User: An arginine held by two acidic binder side chains marks this site on the Ig-like V-type domain of human B- and T-lymphocyte attenuator.

Target: KESCDVQLYIKRQSEHSILAGDPFELECPVKYCANRPHVTWCKLNGTTCVKLEDRQTSWKEEKNISFFILHFEPVLPNDNGSYRCSANFQSNLIESHSTTLY

Starting minibinder: GYEVKLDADGDYIYFAVGDRLEITIVREDGKYVADTEFEGLDPYDGFNNIITFKTPEDLRNFLEFLKDNMRKLDEENAERYYEILKNAVEKLIQ

In silico complex, binder last:
Amino acid sequence: KESCDVQLYIKRQSEHSILAGDPFELECPVKYCANRPHVTWCKLNGTTCVKLEDRQTSWKEEKNISFFILHFEPVLPNDNGSYRCSANFQSNLIESHSTTLY
Amino acid sequence: GYEVKLDADGDYIYFAVGDRLEITIVREDGKYVADTEFEGLDPYDGFNNIITFKTPEDLRNFLEFLKDNMRKLDEENAERYYEILKNAVEKLIQ
Repeated sequence: KESCDVQLYIKRQSEHSILAGDPFELECPVKYCANRPHVTWCKLNGTTCVKLEDRQTSWKEEKNISFFILHFEPVLPNDNGSYRCSANFQSNLIESHSTTLY
Repeated sequence: GYEVKLDADGDYIYFAVGDRLEITIVREDGKYVADTEFEGLDPYDGFNNIITFKTPEDLRNFLEFLKDNMRKLDEENAERYYEILKNAVEKLIQ
């Protein structure tokens, strides 16, 4: 029997250069089993990752991977910082590493 | 086969197989936090998530998932890598 799990493919120390006034899409690559999981984005504030529940998000489906996208329309001056995506699967909390916007 | 590194104490495990698989597991506040890194042959064939497990059974189930990935890495030696990690995890859970 093959095991299956939810995986979030943000690599360690990933970075993105952004410019206030520009649009930007931050992608969380997600691999999942039968049902697409609920995924959230958060922004780090010290040691706490604050959920971004009011931001516009969407999904983009591709052949072997899906992307949960956080939209910046446009990037604002205070959007610099570190972001993380996360999901729950079978009651376990699964968290990506952070990705930095600078 | 790959070199296996293991550094463990009562609250902490570090385990690595060559440069391809690296795992840190910490027991903290009745939970287990695993920080994992395994890079597969394709960009979306590995894993590098931080997973928080509420129970020892959930952590044991995750070890079975890792065993499957150890087979991808080195089918001939996968059982040995798995048994080393499993023994350390069982001590951590005690």

How do they meet?

Advisor: All structures and binding effects here are computed, not measured. Binder Asp35 and Glu37 form salt bridges with target Arg12, while the binder's fifth strand pairs with the backbone of target Leu93 and Glu95.

User: Binder loop residue Tyr44 rests on target Tyr9, Pro29 and Ile65, and binder Asn49 hydrogen-bonds to target Leu8's backbone. Is Y44D+N49M predicted to bind worse than the start?

Advisor: Yes, worse. Asp44 trades those ring contacts for target Asn64, and Met49 lies against target Gln7 and Ile94 without the hydrogen bond. Either loss could be responsible.

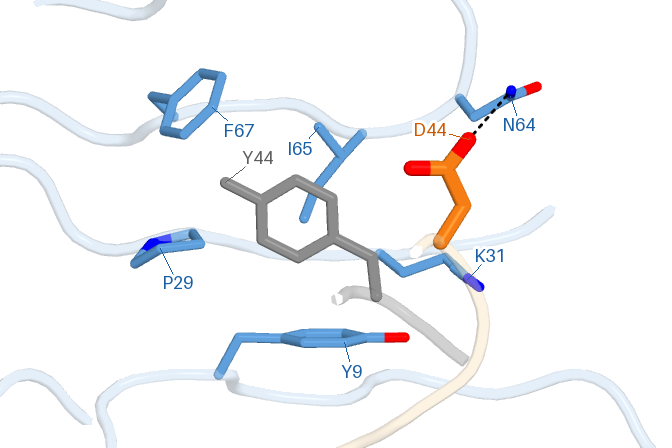
Y44D near target Tyr9, Asn64 and Ile65, with the old side chain gray, the new orange and target residues blue. In every panel, a dashed line is a polar contact in that particular model; some don't hold up in repeat predictions, and the text doesn't count them.

User: Binder Gly46 makes a backbone hydrogen bond to target Tyr9, and Asn49 touches target Leu8 and Ile94. In what direction, if any, would G46M+N49A move binding?

Advisor: Sharply downward, in the prediction. The binder cannot be placed reliably, so no contacts explain the drop.

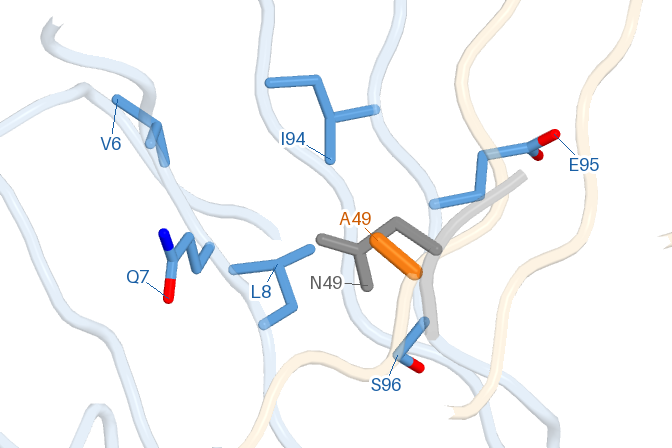
N49A near target Gln7, Leu8 and Ile94.

User: Binder Ile51 leans on target Ile94. Would you expect I51T to loosen the hold?

Advisor: Yes, the predicted hold loosens greatly. Thr51 only grazes target Asn92, Leu93 and Ile94, suggesting that this design depends on the lost hydrophobic contact.

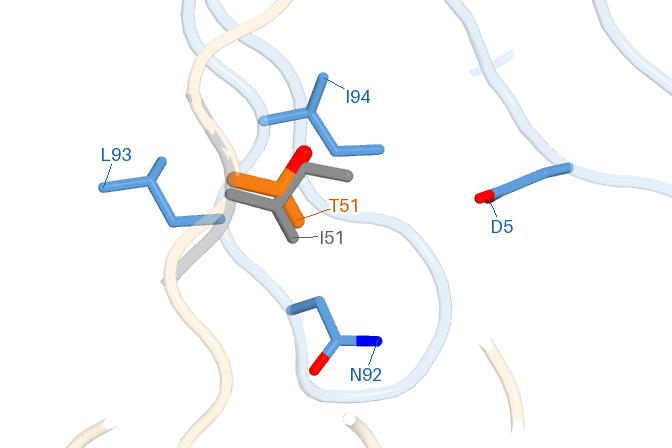
I51T near target Asn92, Leu93 and Ile94.

User: Binder Asn48 hydrogen-bonds to target Ile10 and His97, and Asn49 to target Leu8. Is N48A+N49M worse at binding than the baseline?

Advisor: No, it is predicted to be better, and becomes the baseline. Ala48 pairs backbones with target Leu8 and touches Tyr9 and Lys11, while Met49 spans target Gln7, Leu8 and Ile94. The strand may sit more snugly, though the two replacements' shares are unclear.

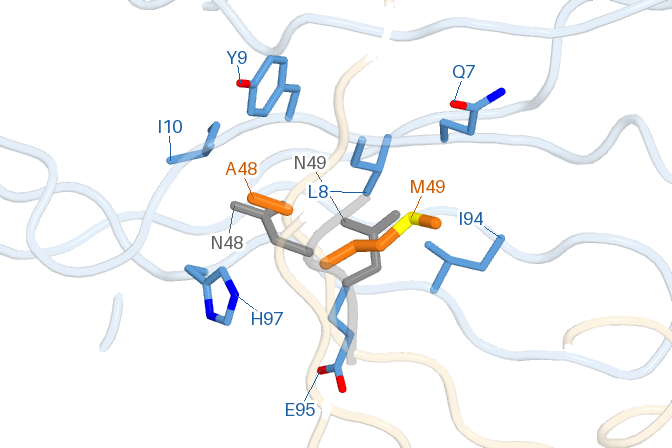
N48A+N49M near target Gln7, Leu8, Tyr9 and Ile94.

User: Binder Tyr44 now touches target Asn64 and Ile65, and Ile51 still meets target Ile94. Which way, if any, would Y44D+I51T move binding?

Advisor: Predicted binding stays about level, and neither is kept. Asp44 retains only a backbone hydrogen bond to target Lys31, and Thr51 makes little contact. The contacts don't explain why these losses are tolerated.

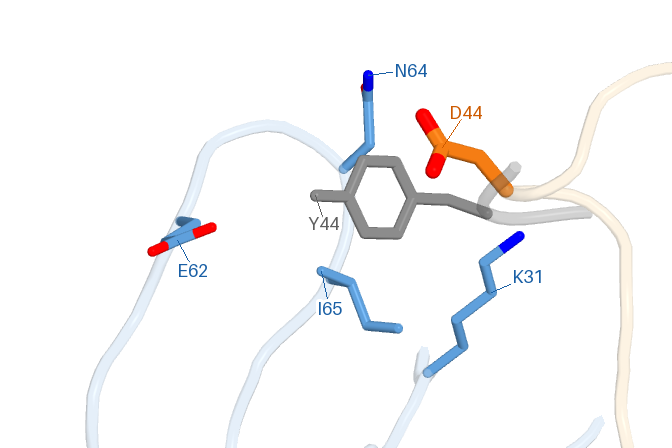
Y44D near target Lys31, Asn64 and Ile65.

User: Binder Phe38 brushes target Tyr9, and Met49 covers target Gln7, Leu8 and Ile94. Would you expect F38L+M49V to weaken the grip?

Advisor: Yes, the modelled grip is far weaker. Leu38 still skims target Tyr9, but Val49 misses target Gln7. Valine may be too short, although Leu38 could also disturb the binder's fold.

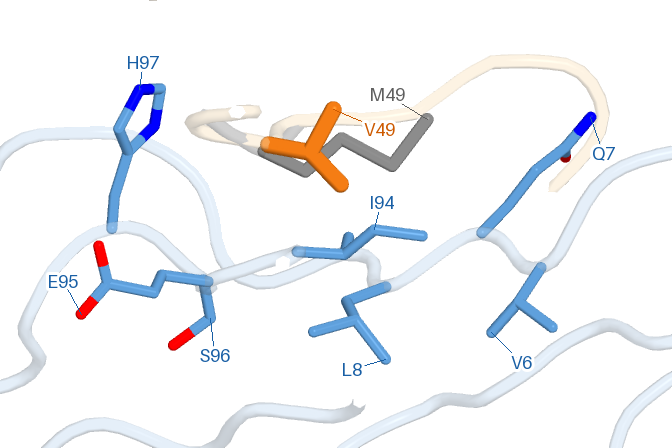
M49V near target Gln7, Leu8 and Ile94.

User: Binder Phe53 lies against target Asn92. Does F53M bind worse than the baseline?

Advisor: No, its computed binding is better, and it carries forward. Met53 hardly reaches target Asn92, but binder Ala48 gains a backbone hydrogen bond with target Ile10. A flexible side chain may let the strand settle.

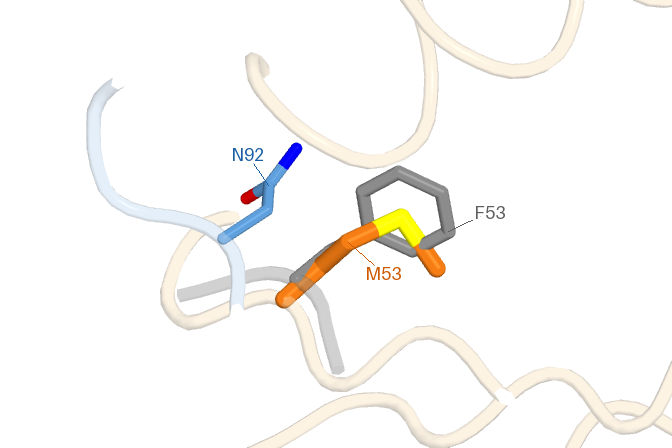
F53M beside target Asn92.

User: Binder Glu28 has no lasting target contact, and Gly46 now only skims target Gln7 and Tyr9. In what direction would E28K+G46Q move binding?

Advisor: It stays roughly put in the prediction, so the baseline stands. Lys28 finds no partner, while Gln46 hydrogen-bonds to target Tyr9 and rests against it. Binder Glu37 loses contacts with target Arg12, perhaps offsetting that gain.

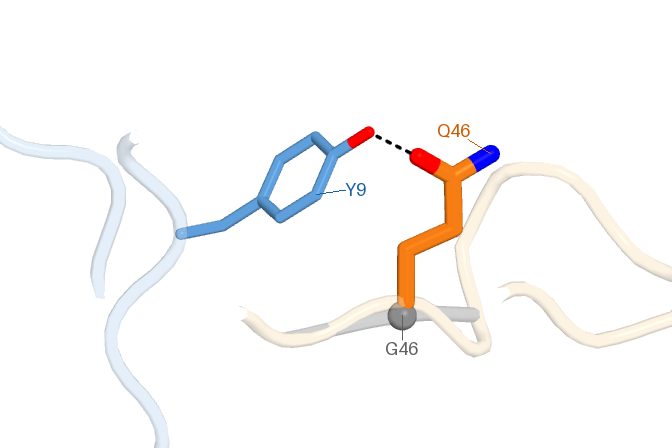
G46Q beside target Tyr9.

User: Next to binder Met49, which covers target Leu8 and Ile94, Ile50 touches target His97. Would M49H+I50T loosen the hold?

Advisor: Yes, it is expected to loosen. His49 keeps methionine's partners, and Thr50 keeps its backbone pairing but loses target His97. More polar side chains probably suit this stretch less well.

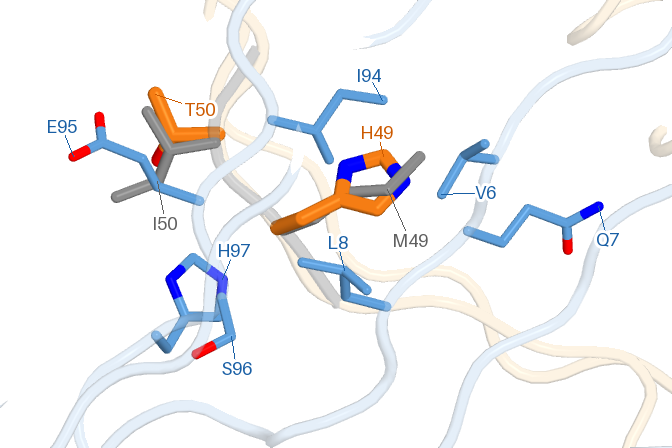
M49H+I50T near target Leu8, Ile94 and His97.

User: Binder Ile51 now contacts target Asn92, and Asp58, in the binder's helix, hydrogen-bonds to target Ser91. Is I51T+D58S worse at binding?

Advisor: No, it is predicted to be slightly better, and both are kept. Thr51 maintains the contact with target Asn92, which Ser58 just brushes. Threonine's cost seems to depend on its surroundings, and here there is no packing against target Ile94 to lose. The gain itself is unexplained.

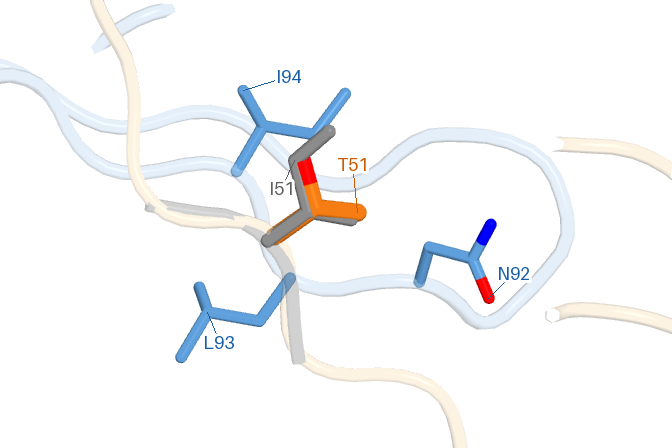
I51T near target Asn92, Leu93 and Ile94.

User: Binder Tyr44 meets target Asn64 and Ile65, and Ala48 meets target Tyr9 and Lys11. Where would Y44D+A48M take binding?

Advisor: Downward, as modelled. Asp44 gives up the ring's packing, while Met48 gains no partners. Binder Glu22 and Glu37 also lose bonds to target Arg12, so the added bulk may shift the sheet.

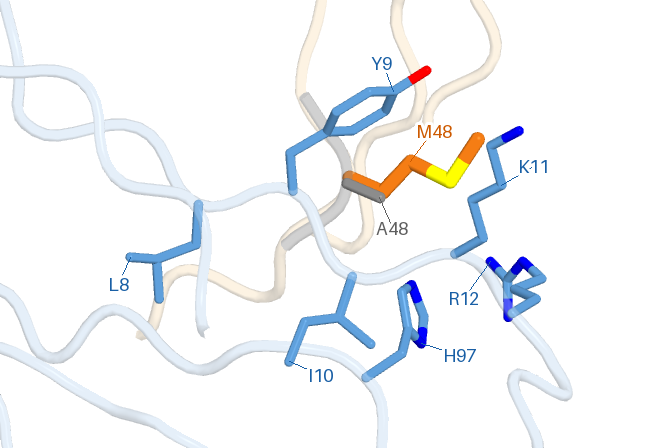
A48M near target Tyr9, Lys11 and Arg12.

User: Binder Asp35 bonds to target Arg12 and His97, and Met53 touches target Asn92. Would you expect D35W+M53S to loosen the hold?

Advisor: Yes, the computed hold loosens. Trp35 lies on target His97 without either polar bond, and Ser53 hydrogen-bonds to target Asn92. The missing salt bridge is a plausible cause.

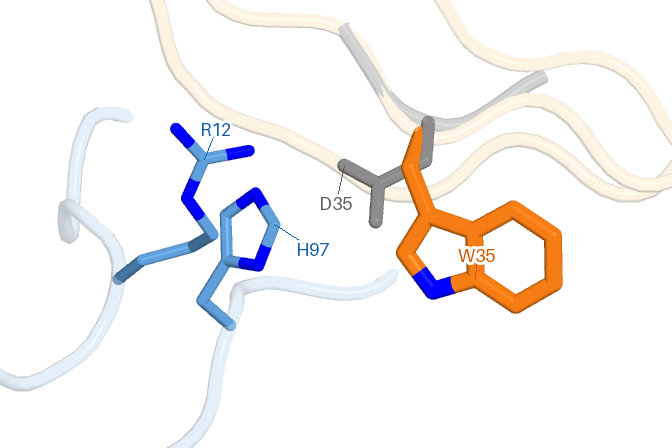
D35W near target Arg12 and His97.

User: Binder Glu39 grazes target Lys11, and Met49 spans target Gln7, Leu8 and Ile94. Is E39L+M49I worse than the baseline?

Advisor: Yes, predicted binding is worse. Ile49 keeps the same partners, and Leu39 scarcely meets target Tyr9. Branching near the backbone may fit poorly, or removing an acid near target Lys11 may cost attraction.

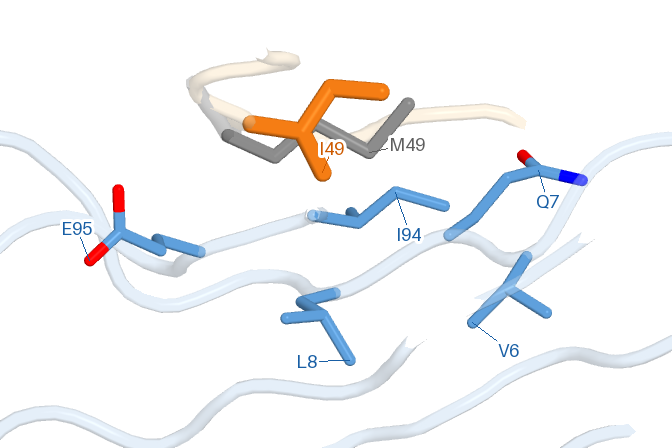
M49I near target Gln7, Leu8 and Ile94.

User: Binder Phe47 rests on target Gln7. In what direction, if any, would F47W move binding?

Advisor: Downward, by the prediction. Trp47 additionally reaches target Tyr9, but binder Ala48 loses its own contact there. The larger ring may displace its neighbor.

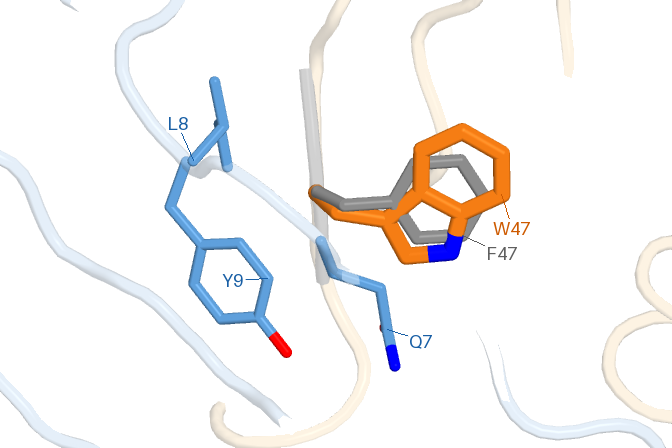
F47W near target Gln7, Leu8 and Tyr9.

User: Binder Gly46 lightly touches target Gln7 and Tyr9, and Phe62 has no stable target partner. Would G46Q+F62Y loosen the hold?

Advisor: No, the predicted hold tightens slightly, and both join the baseline. Gln46 packs and hydrogen-bonds with target Tyr9, this time without losses at target Arg12. That may explain the gain, though Tyr62, still off the interface, could help indirectly.

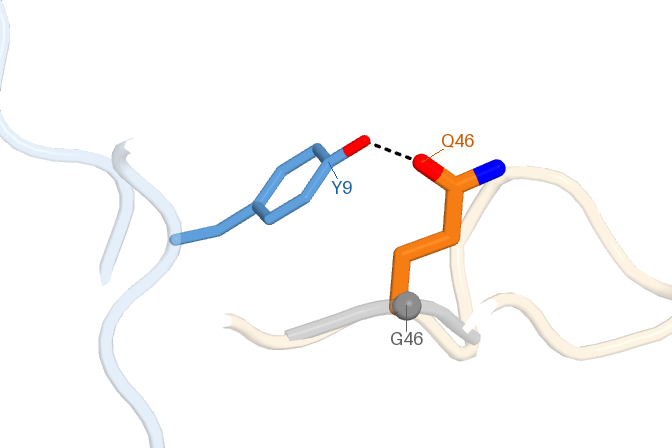
G46Q beside target Tyr9.

User: Binder Met53 contacts target Asn92, while Lys72 makes no consistent target contact. Is M53S+K72R worse at binding?

Advisor: No, the predictions are comparable, and the baseline stays. Ser53 hydrogen-bonds to target Asn92, and Arg72 pairs with target Glu2. Salt bridges to target Lys11 and Lys31 disappear, possibly cancelling those gains.

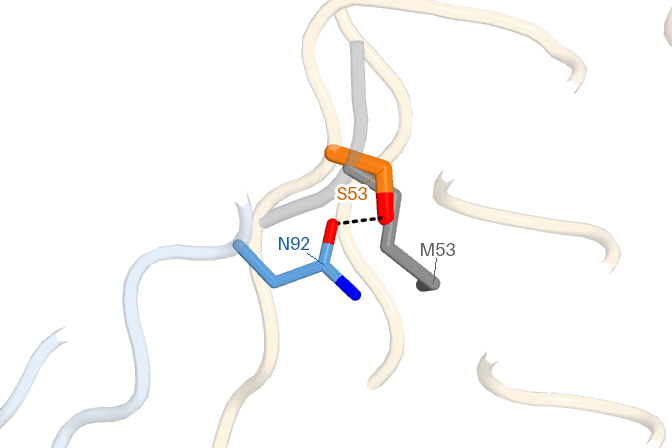
M53S beside target Asn92.

User: Which design is best overall?

Advisor: The one carrying G46Q+N48A+N49M+I51T+F53M+D58S+F62Y, which is predicted to bind far better than the start.

Its sequence: GYEVKLDADGDYIYFAVGDRLEITIVREDGKYVADTEFEGLDPYDQFAMITTMKTPESLRNYLEFLKDNMRKLDEENAERYYEILKNAVEKLIQ

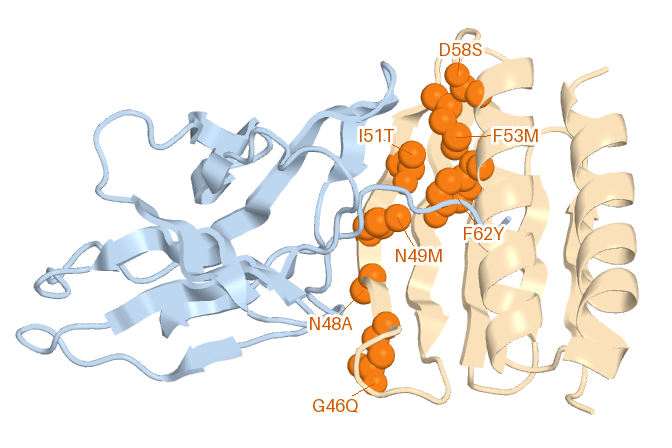
The final complex, with the target pale blue, the binder pale orange and side chains that differ from the start as orange spheres.

User: What does this target want from a binder?

Advisor: The predictions favor a strand whose backbone, at binder positions 48, 50 and 52, pairs with target Leu8, Glu95 and Leu93. Along it they favor small Ala48, long unbranched Met49 across target Gln7, Leu8 and Ile94, and hydrophobic Ile50 against target His97. At its ends they prefer Phe47 to tryptophan, Met53 to phenylalanine, and perhaps Gln46 for bonding to target Tyr9.

Around the strand, they favor acids facing the target's positive charges: binder Glu22, Asp35 and Glu37 at target Arg12, Glu39 at target Lys11, and Asp45 at target Lys31. Binder Tyr44 supplies aromatic packing against target Asn64 and Ile65.

They argue against bulk at binder positions 35 and 48, aspartate at 44, and short, branched or polar residues at 49, although those lessons come from paired replacements. Binder Thr51 needs caution, since it belongs to the best design yet sharply lowers predicted binding when placed alone in the starting one.